Engineer: The target is a GGDEF domain-containing protein from the Enterobacter cloacae complex.

Target sequence (residues unprefixed): MICTLMFHVFNLLKIFGDRVDRDPHTQIYNRKYFYEALPRIRSLRTEKGASIMMLDIDNFKSINDNWGHLVGDRVILAVVDIIKDSIRDNDIFARLGGEEFGLLLPDTDSRQAIAVAERIRQNVQQRTGPGYHYALPVKVTLSIGVCSAIQNNVNSNDIMRDVDEALYEAKHNGKNRIVTRQAECS

Starting antibody Fv (heavy chain H:, light chain L:, each numbered sequentially): VH: EVQLVESGGGLVKPGGSLRLSCAASGFTFSKIGMNWVRQAPGKGLEWVGRIGTKSPNYPTDYAAPVKGRFTISRDDSKNTLYLQMNSLKSEDTAVYYCTTIIVIDDGFEIDSYWGQGTLVTVSS VL: QSVLTQPPSVSGAPGQRVTISCTGSSSNIEALDVVYWYQQLPGTAPKLIIYGKKLRSSGVPDRFSASKSGPSASLAITGLQAEDEADYYCQSEDPGLNGAPVFGTGTKVTVL

Structure prediction before any mutation:
Amino acid sequence: MICTLMFHVFNLLKIFGDRVDRDPHTQIYNRKYFYEALPRIRSLRTEKGASIMMLDIDNFKSINDNWGHLVGDRVILAVVDIIKDSIRDNDIFARLGGEEFGLLLPDTDSRQAIAVAERIRQNVQQRTGPGYHYALPVKVTLSIGVCSAIQNNVNSNDIMRDVDEALYEAKHNGKNRIVTRQAECS
Amino acid sequence: EVQLVESGGGLVKPGGSLRLSCAASGFTFSKIGMNWVRQAPGKGLEWVGRIGTKSPNYPTDYAAPVKGRFTISRDDSKNTLYLQMNSLKSEDTAVYYCTTIIVIDDGFEIDSYWGQGTLVTVSS
Amino acid sequence: QSVLTQPPSVSGAPGQRVTISCTGSSSNIEALDVVYWYQQLPGTAPKLIIYGKKLRSSGVPDRFSASKSGPSASLAITGLQAEDEADYYCQSEDPGLNGAPVFGTGTKVTVL
């Protein structure tokens, strides 16, 4: 009942936010919208809680340096399209920076969050590169940090710190991988 | 109920060809990447190759020992996966499994669907 | 190509604990992100039983657990039962082939 009502509210917010809360390049939500949505999603107190991810395109600066910013822009658009195809309609997908993205997953427990992250990672790895649909000259992978099963008893700054540390670890342990944080986000 | 049923296995001479089929049901076949895995008698599992979905245009990848000799295809309208095996060698003798290996659907569960396999024997 | 090495066999009496190691080469050991474990009963297809540490497939008892430390992964079976007698495989990816699946060499578990 409460989840059904909030689902309708999210849909209405998406409609009104398309003009103000969107990244102009990718048309997904922007950083401001993402950070404003986090406390609202957590307040829903759904049975499975909420999960959050931060995703970063591996070696993106090298892609720009070797292929130019026009190729880099195509890489971002391809990654955005692949992630959209890998998530649900009510998931909140945002661009947080140049090559960095955020996902808020309502009513998503730890098991499901790992599955979503793995689906995204595999899809980007498998669908990019020369000879694939997006006609990219280079293979693309993602590093992903996950903080799962977020409950209202953990403040947003601690959540964002934990997921940022998980992403940092993924990038420094070899990239193209998922790192999760557990317990502190329950 | 998910089912994967392989067929087309049998005895074939070295240098010959054989085409395997795998009928799929109980899941949305067209949205899921598919694999062939083989297991020689008394040996372990060996990945043979895979084929992706229509988007992007059914990409394929093959293990080195079969590259250039085997071709994976699929017909999404018939929910069927195929393996065309050419220039068969005795070391290709194995049970061939049709499998997702790992599948992650819209329910966001990690699962694994396997058929029961079909035996291919390459022998003089 | 990447190789995931497992002991050919392990054995234990009913009620005991057995462990199965899974070790990659230096080029693929540190690339093991998520390790999947399959059970293959005699005459049947492999079945996914566990991935990560404790994410078990439906119907898999909690006496199955897994761990990963650096370049190595391990499957543990506690409270060993006759029905656990099977071949067990770890599985990961080959980063050099767009994340193609790589299976371990397999371990036969014998219940004494």

Analyst: All structures and binding effects here are predictions, not measurements.

Engineer: Round 1 pairs H:p.Ile102Tyr in CDR-H3 with L:p.Asn98His in CDR-L3. What happens?

Analyst: Predicted affinity falls sharply. In the starting design, our reference, H:Ile102 grazes Gln122 and L:Asn98 hydrogen-bonds to Tyr132. The variant has no reliable pose, so whether the larger rings crowd the site, and which matters more, is unclear.

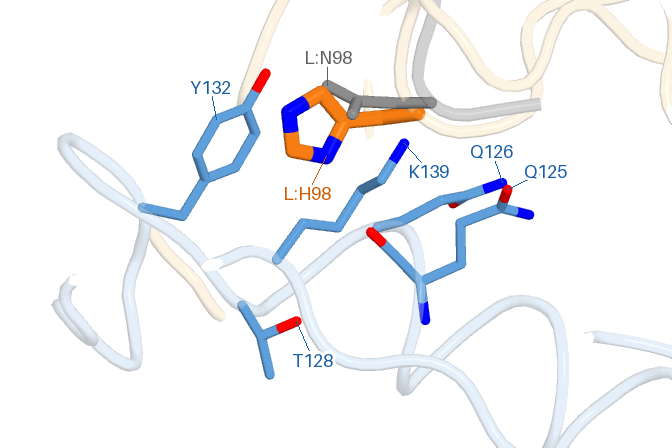
L:p.Asn98His near Gln126, Tyr132 and Lys139, with the old side chain gray, the new one orange and target residues blue. The close-ups each come from a single predicted structure, whose polar contacts are dashed; a bond that most other predictions lack is treated as absent in the text.

Engineer: What does H:p.Phe108Ser do in CDR-H3?

Analyst: It ranks far worse. H:Phe108 rests against Ile87, Arg88, Gln112 and Val116, where a target loop meets a helix. With serine, no convincing complex emerges, probably because so small a side chain leaves that surface uncovered.

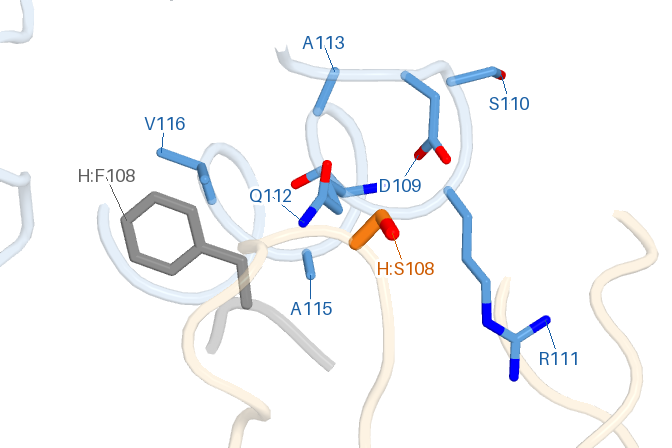
H:p.Phe108Ser laid onto the earlier pose, near Arg111, Gln112, Ala115 and Val116.

Engineer: How about L:p.Tyr36Thr in CDR-L1 with L:p.Ser57Gly in CDR-L2?

Analyst: The calculation disfavors the pair. L:Tyr36 hydrogen-bonds to Glu118 and L:Ser57 brushes Arg111, whereas neither replacement keeps a stable contact. Threonine is presumably too short to reach the carboxylate. L:Tyr51 picks up packing and a hydrogen bond with Glu118, and the H:Ile110 backbone bonds to Arg111, but this apparently fails to compensate.

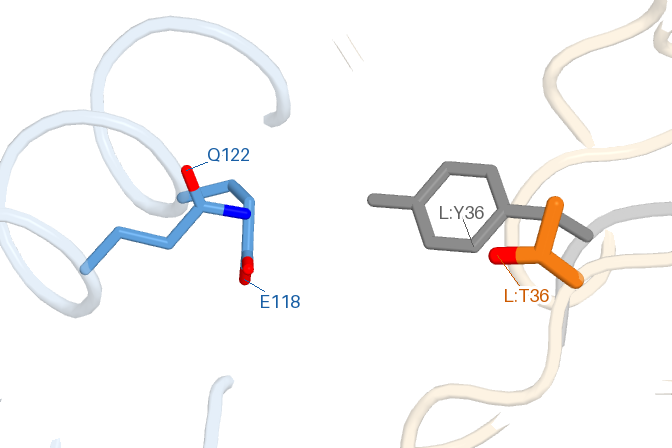
L:p.Tyr36Thr with Glu118 and Gln122.

Engineer: Round 4 combines H:p.Ile104Val in CDR-H3 and L:p.Glu93His in CDR-L3. How does it compare?

Analyst: Computed binding drops steeply. H:Ile104 lies against Ala115, Glu118 and Arg119 on the helix, its backbone hydrogen-bonded to Arg119. L:Glu93 forms a salt bridge with Arg121, though it sits near the like-charged Glu118. Valine trims the packing surface and histidine removes the negative charge. Either could matter, and there is no trustworthy pose to inspect.

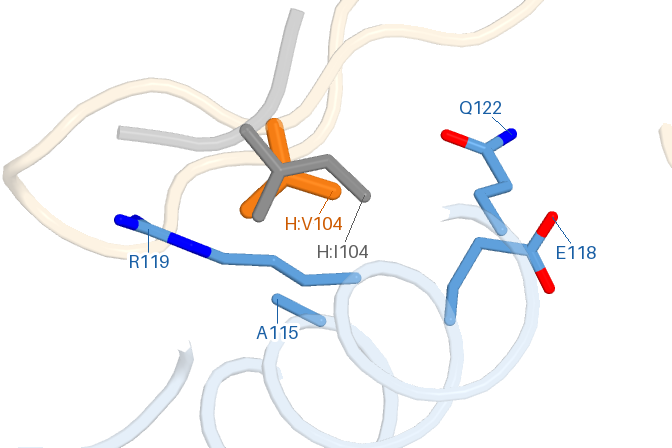
H:p.Ile104Val beside Ala115, Glu118, Arg119 and Gln122.

Engineer: And H:p.Ile104Phe, with L:p.Ala31Phe in CDR-L1?

Analyst: That is expected to hurt badly. Rings replace both the helix-facing isoleucine and an alanine that only skims Arg177, and the binder cannot be placed with confidence. Position H:104 may need isoleucine's particular shape, but both its substitutions come with another mutation.

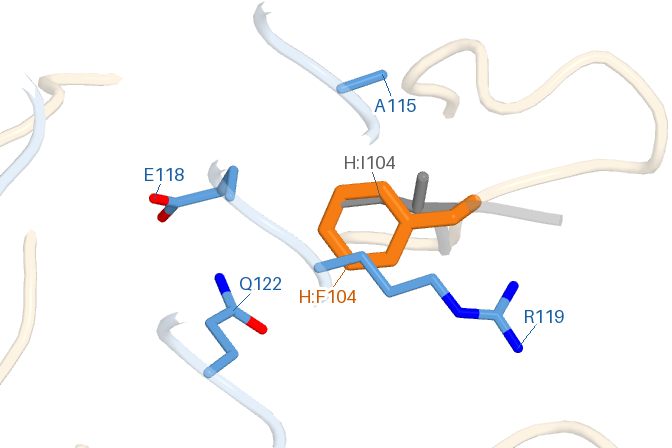
H:p.Ile104Phe beside Ala115, Glu118, Arg119 and Gln122.

Engineer: What comes of H:p.Phe108Met on its own?

Analyst: It ranks worse. The pose shifts, and methionine lies against Ser62, away from phenylalanine's site. H:Ile104 loses its packing on Glu118, and both it and H:Asp105 lose their backbone hydrogen bonds to Arg119. Together with the serine result, this suggests that a flat, rigid ring seats the loop better than a small or flexible side chain.

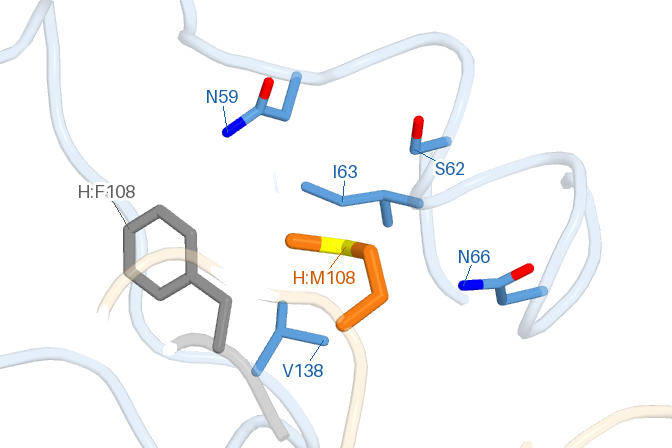
H:p.Phe108Met with the old binder laid onto the new pose, near Asn59, Ser62, Ile63 and Asn66.

Engineer: Next door is H:p.Gly107Ser. What is predicted?

Analyst: A large fall in predicted affinity. H:Gly107 makes only glancing contact with Gln112, and the serine variant has no dependable pose. So light a contact explains little. Perhaps the loop needs glycine's backbone freedom or has no room for a side chain.

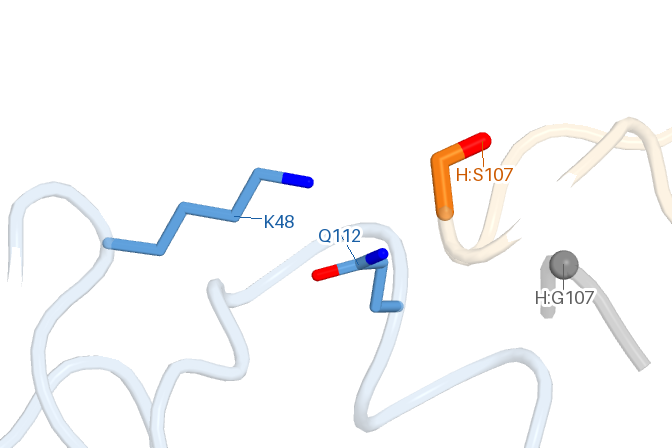
H:p.Gly107Ser laid onto the earlier pose, with Lys48 and Gln112.

Engineer: Round 8 has H:p.Arg50Gln in CDR-H2 and H:p.Glu109Gln in CDR-H3. How does it fare?

Analyst: It is strongly disfavored by the calculation. H:Arg50 leans on Gln126, and H:Glu109 forms a salt bridge with Arg111. Glutamine shortens the former and neutralizes the latter. No clear binding mode remains, and the effects cannot be separated.

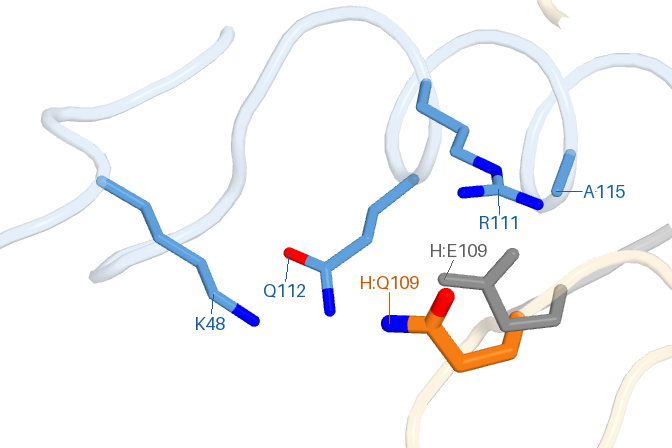
H:p.Glu109Gln near Lys48, Arg111, Gln112 and Ala115.

Engineer: What about H:p.Pro59Asp in CDR-H2?

Analyst: Computed binding goes up, making this the new reference. Proline packs against Tyr132 in a target loop. Aspartate keeps that contact and adds a hydrogen bond to the His133 backbone, which proline's side chain cannot make. L:Asn98 also gains packing and a hydrogen bond with Gln126. A polar acceptor seems to suit the loop's exposed backbone.

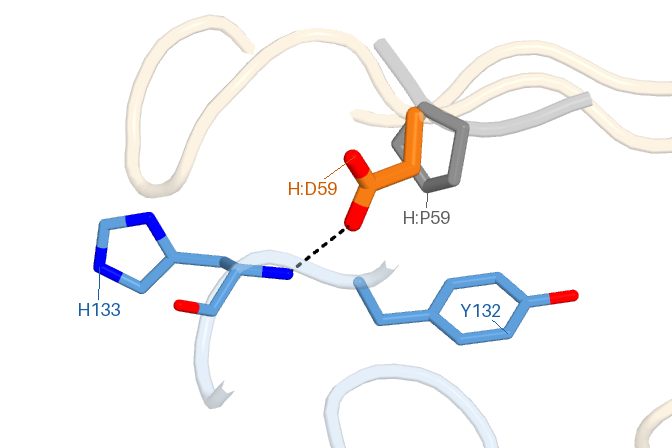
H:p.Pro59Asp with Tyr132 and His133.

Engineer: On that reference, what does L:p.Tyr51Ser do in the framework?

Analyst: It ranks much worse. The tyrosine only brushes Arg111, yet the serine variant docks differently, with L:Ser51 against Trp67 and its backbone bonded to Asn66. The small original contact does not explain this. The ring may support neighboring binder loops.

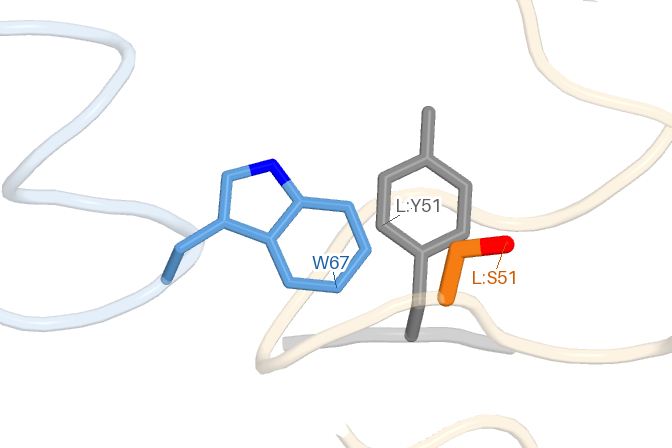
L:p.Tyr51Ser with the old binder laid onto the new pose, beside Trp67.

Engineer: Round 11 puts L:p.Ala31Met and L:p.Asp33Gly into CDR-L1. Where does that land?

Analyst: The pair is favored by the calculation and carries forward. L:Ala31 grazes Lys175, Asn176 and Arg177, while methionine grazes only Arg177. L:Asp33 packs on Ile178, while glycine lightly touches Glu118, Arg121, Asn176 and Arg177. L:Tyr51 gains a hydrogen bond to Arg111, and the L:Glu30 backbone loses its bond to Arg177. These contacts offer no clear explanation. Removing an acid near Glu118 might ease repulsion, but neither mutation is isolated.

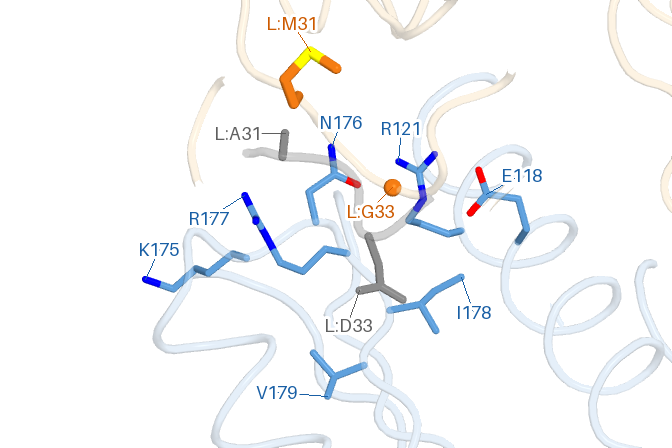
L:p.Asp33Gly and L:p.Ala31Met near Glu118, Arg121, Asn176, Arg177 and Ile178.

Engineer: And H:p.Phe108Tyr with L:p.Val34Phe in CDR-L1?

Analyst: Predicted affinity rises, and both join the reference. Tyrosine keeps the ring against Arg88, Gln112 and Val116, though no longer Ile87, and adds hydrogen bonds to Asp91 and the Arg88 backbone. Its hydroxyl plausibly suits that polar rim. L:Phe34 packs on Ile114 and Glu118, which valine hardly reaches. The H:Asp106 backbone now bonds to Arg88 and H:Ile110 packs on Glu118, while L:Tyr51 loses its bond to Arg111. Either mutation, or both, could account for the gain.

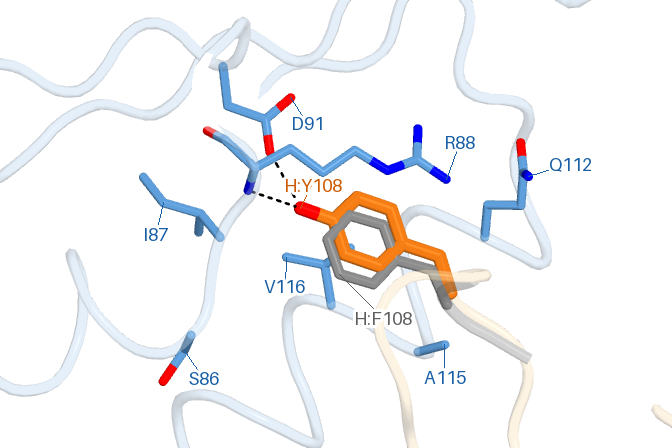
H:p.Phe108Tyr among Ile87, Arg88, Asp91, Gln112 and Val116.

Engineer: Round 13 brings H:p.Asp105Glu in CDR-H3 and L:p.Glu93Trp. What follows?

Analyst: Computed binding goes far down. H:Asp105 bonds to Arg119 through its backbone, but glutamate holds no lasting contact. Tryptophan exchanges L:Glu93's salt bridge with Arg121 and hydrogen bond to Gln125 for packing on Glu118 and Gln122. The pose shifts: the L:Pro95 backbone bonds to Gln125, but H:Asp106 loses its Arg119 salt bridge and Arg88 bond, and H:Ile104 leaves Glu118. The new packing seems a poor trade for that polar network.

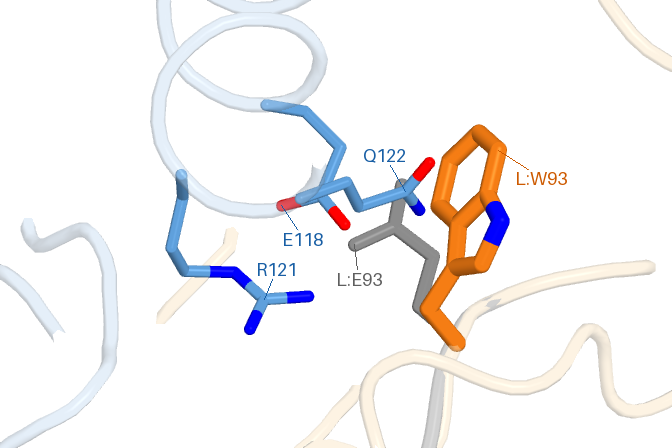
L:p.Glu93Trp with the old binder laid onto the new pose, near Glu118, Arg121 and Gln122.

Engineer: What about H:p.Pro56Ile in CDR-H2 with H:p.Asp105Arg?

Analyst: They are expected to hurt considerably. Isoleucine packs on Arg127 and His133 just as proline does, but H:Arg105 loses the backbone bond and merely grazes Arg119, possibly through charge repulsion. The H:Gly107 backbone gains a bond to Gln112, while H:Asn57 loses His133, H:Ile104 loses Glu118 and H:Asp106 loses Arg88. Since glutamate also loses the Arg119 bond, aspartate's shortness may matter too, though neither substitution appears alone.

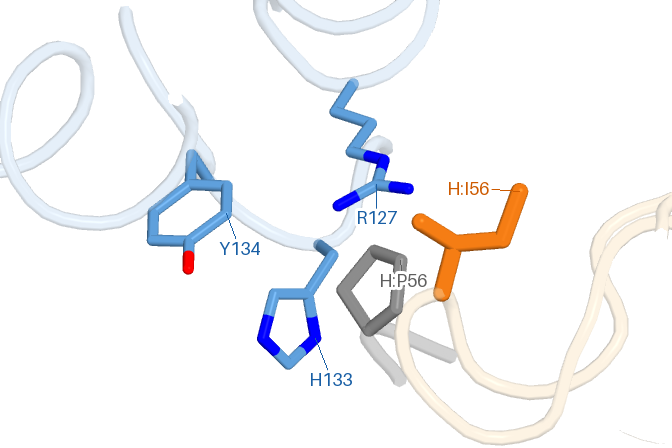
H:p.Pro56Ile near Arg127, His133 and Tyr134.

Engineer: Which design is best overall?

Analyst: The round 12 design, carrying H:p.Pro59Asp, H:p.Phe108Tyr, L:p.Ala31Met, L:p.Asp33Gly and L:p.Val34Phe. It ranks far better than the start, with a confidently predicted interface.

Its sequence: VH: EVQLVESGGGLVKPGGSLRLSCAASGFTFSKIGMNWVRQAPGKGLEWVGRIGTKSPNYDTDYAAPVKGRFTISRDDSKNTLYLQMNSLKSEDTAVYYCTTIIVIDDGYEIDSYWGQGTLVTVSS VL: QSVLTQPPSVSGAPGQRVTISCTGSSSNIEMLGFVYWYQQLPGTAPKLIIYGKKLRSSGVPDRFSASKSGPSASLAITGLQAEDEADYYCQSEDPGLNGAPVFGTGTKVTVL

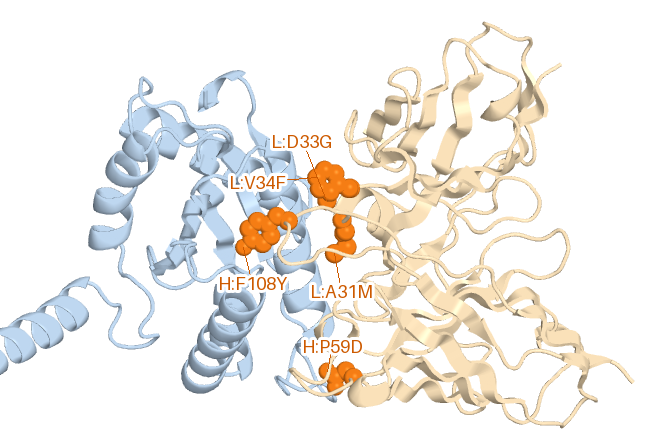
The whole final complex, with the target pale blue, the binder pale orange and side chains that differ from the start as orange spheres.

Engineer: What does this target want from a binder?

Analyst: The predictions favor covering the helix from Arg111 to Gln126 while gripping the nearby loops. Position H:108 needs an aromatic ring, with tyrosine also reaching Arg88 and Asp91, and H:59 suits an aspartate that can bond to the His133 backbone.

With less certainty, they favor hydrophobic H:Ile104, H:Ile110, L:Phe34 and L:Leu55 along the helix, acidic H:Asp106 and L:Glu93 opposite Arg119 and Arg121, and H:Asp105 with its backbone bond to Arg119. They also favor keeping the hydrogen bonds from L:Tyr36 to Glu118 and from L:Asn98 to Gln126 and Lys139.

Avoid serine or methionine at H:108, and serine in place of H:Gly107 or L:Tyr51, however little those residues touch the target. Paired mutations that resize H:Ile104, replace H:Asp105 or remove the acids facing the target's arginines are all disfavored by the calculation.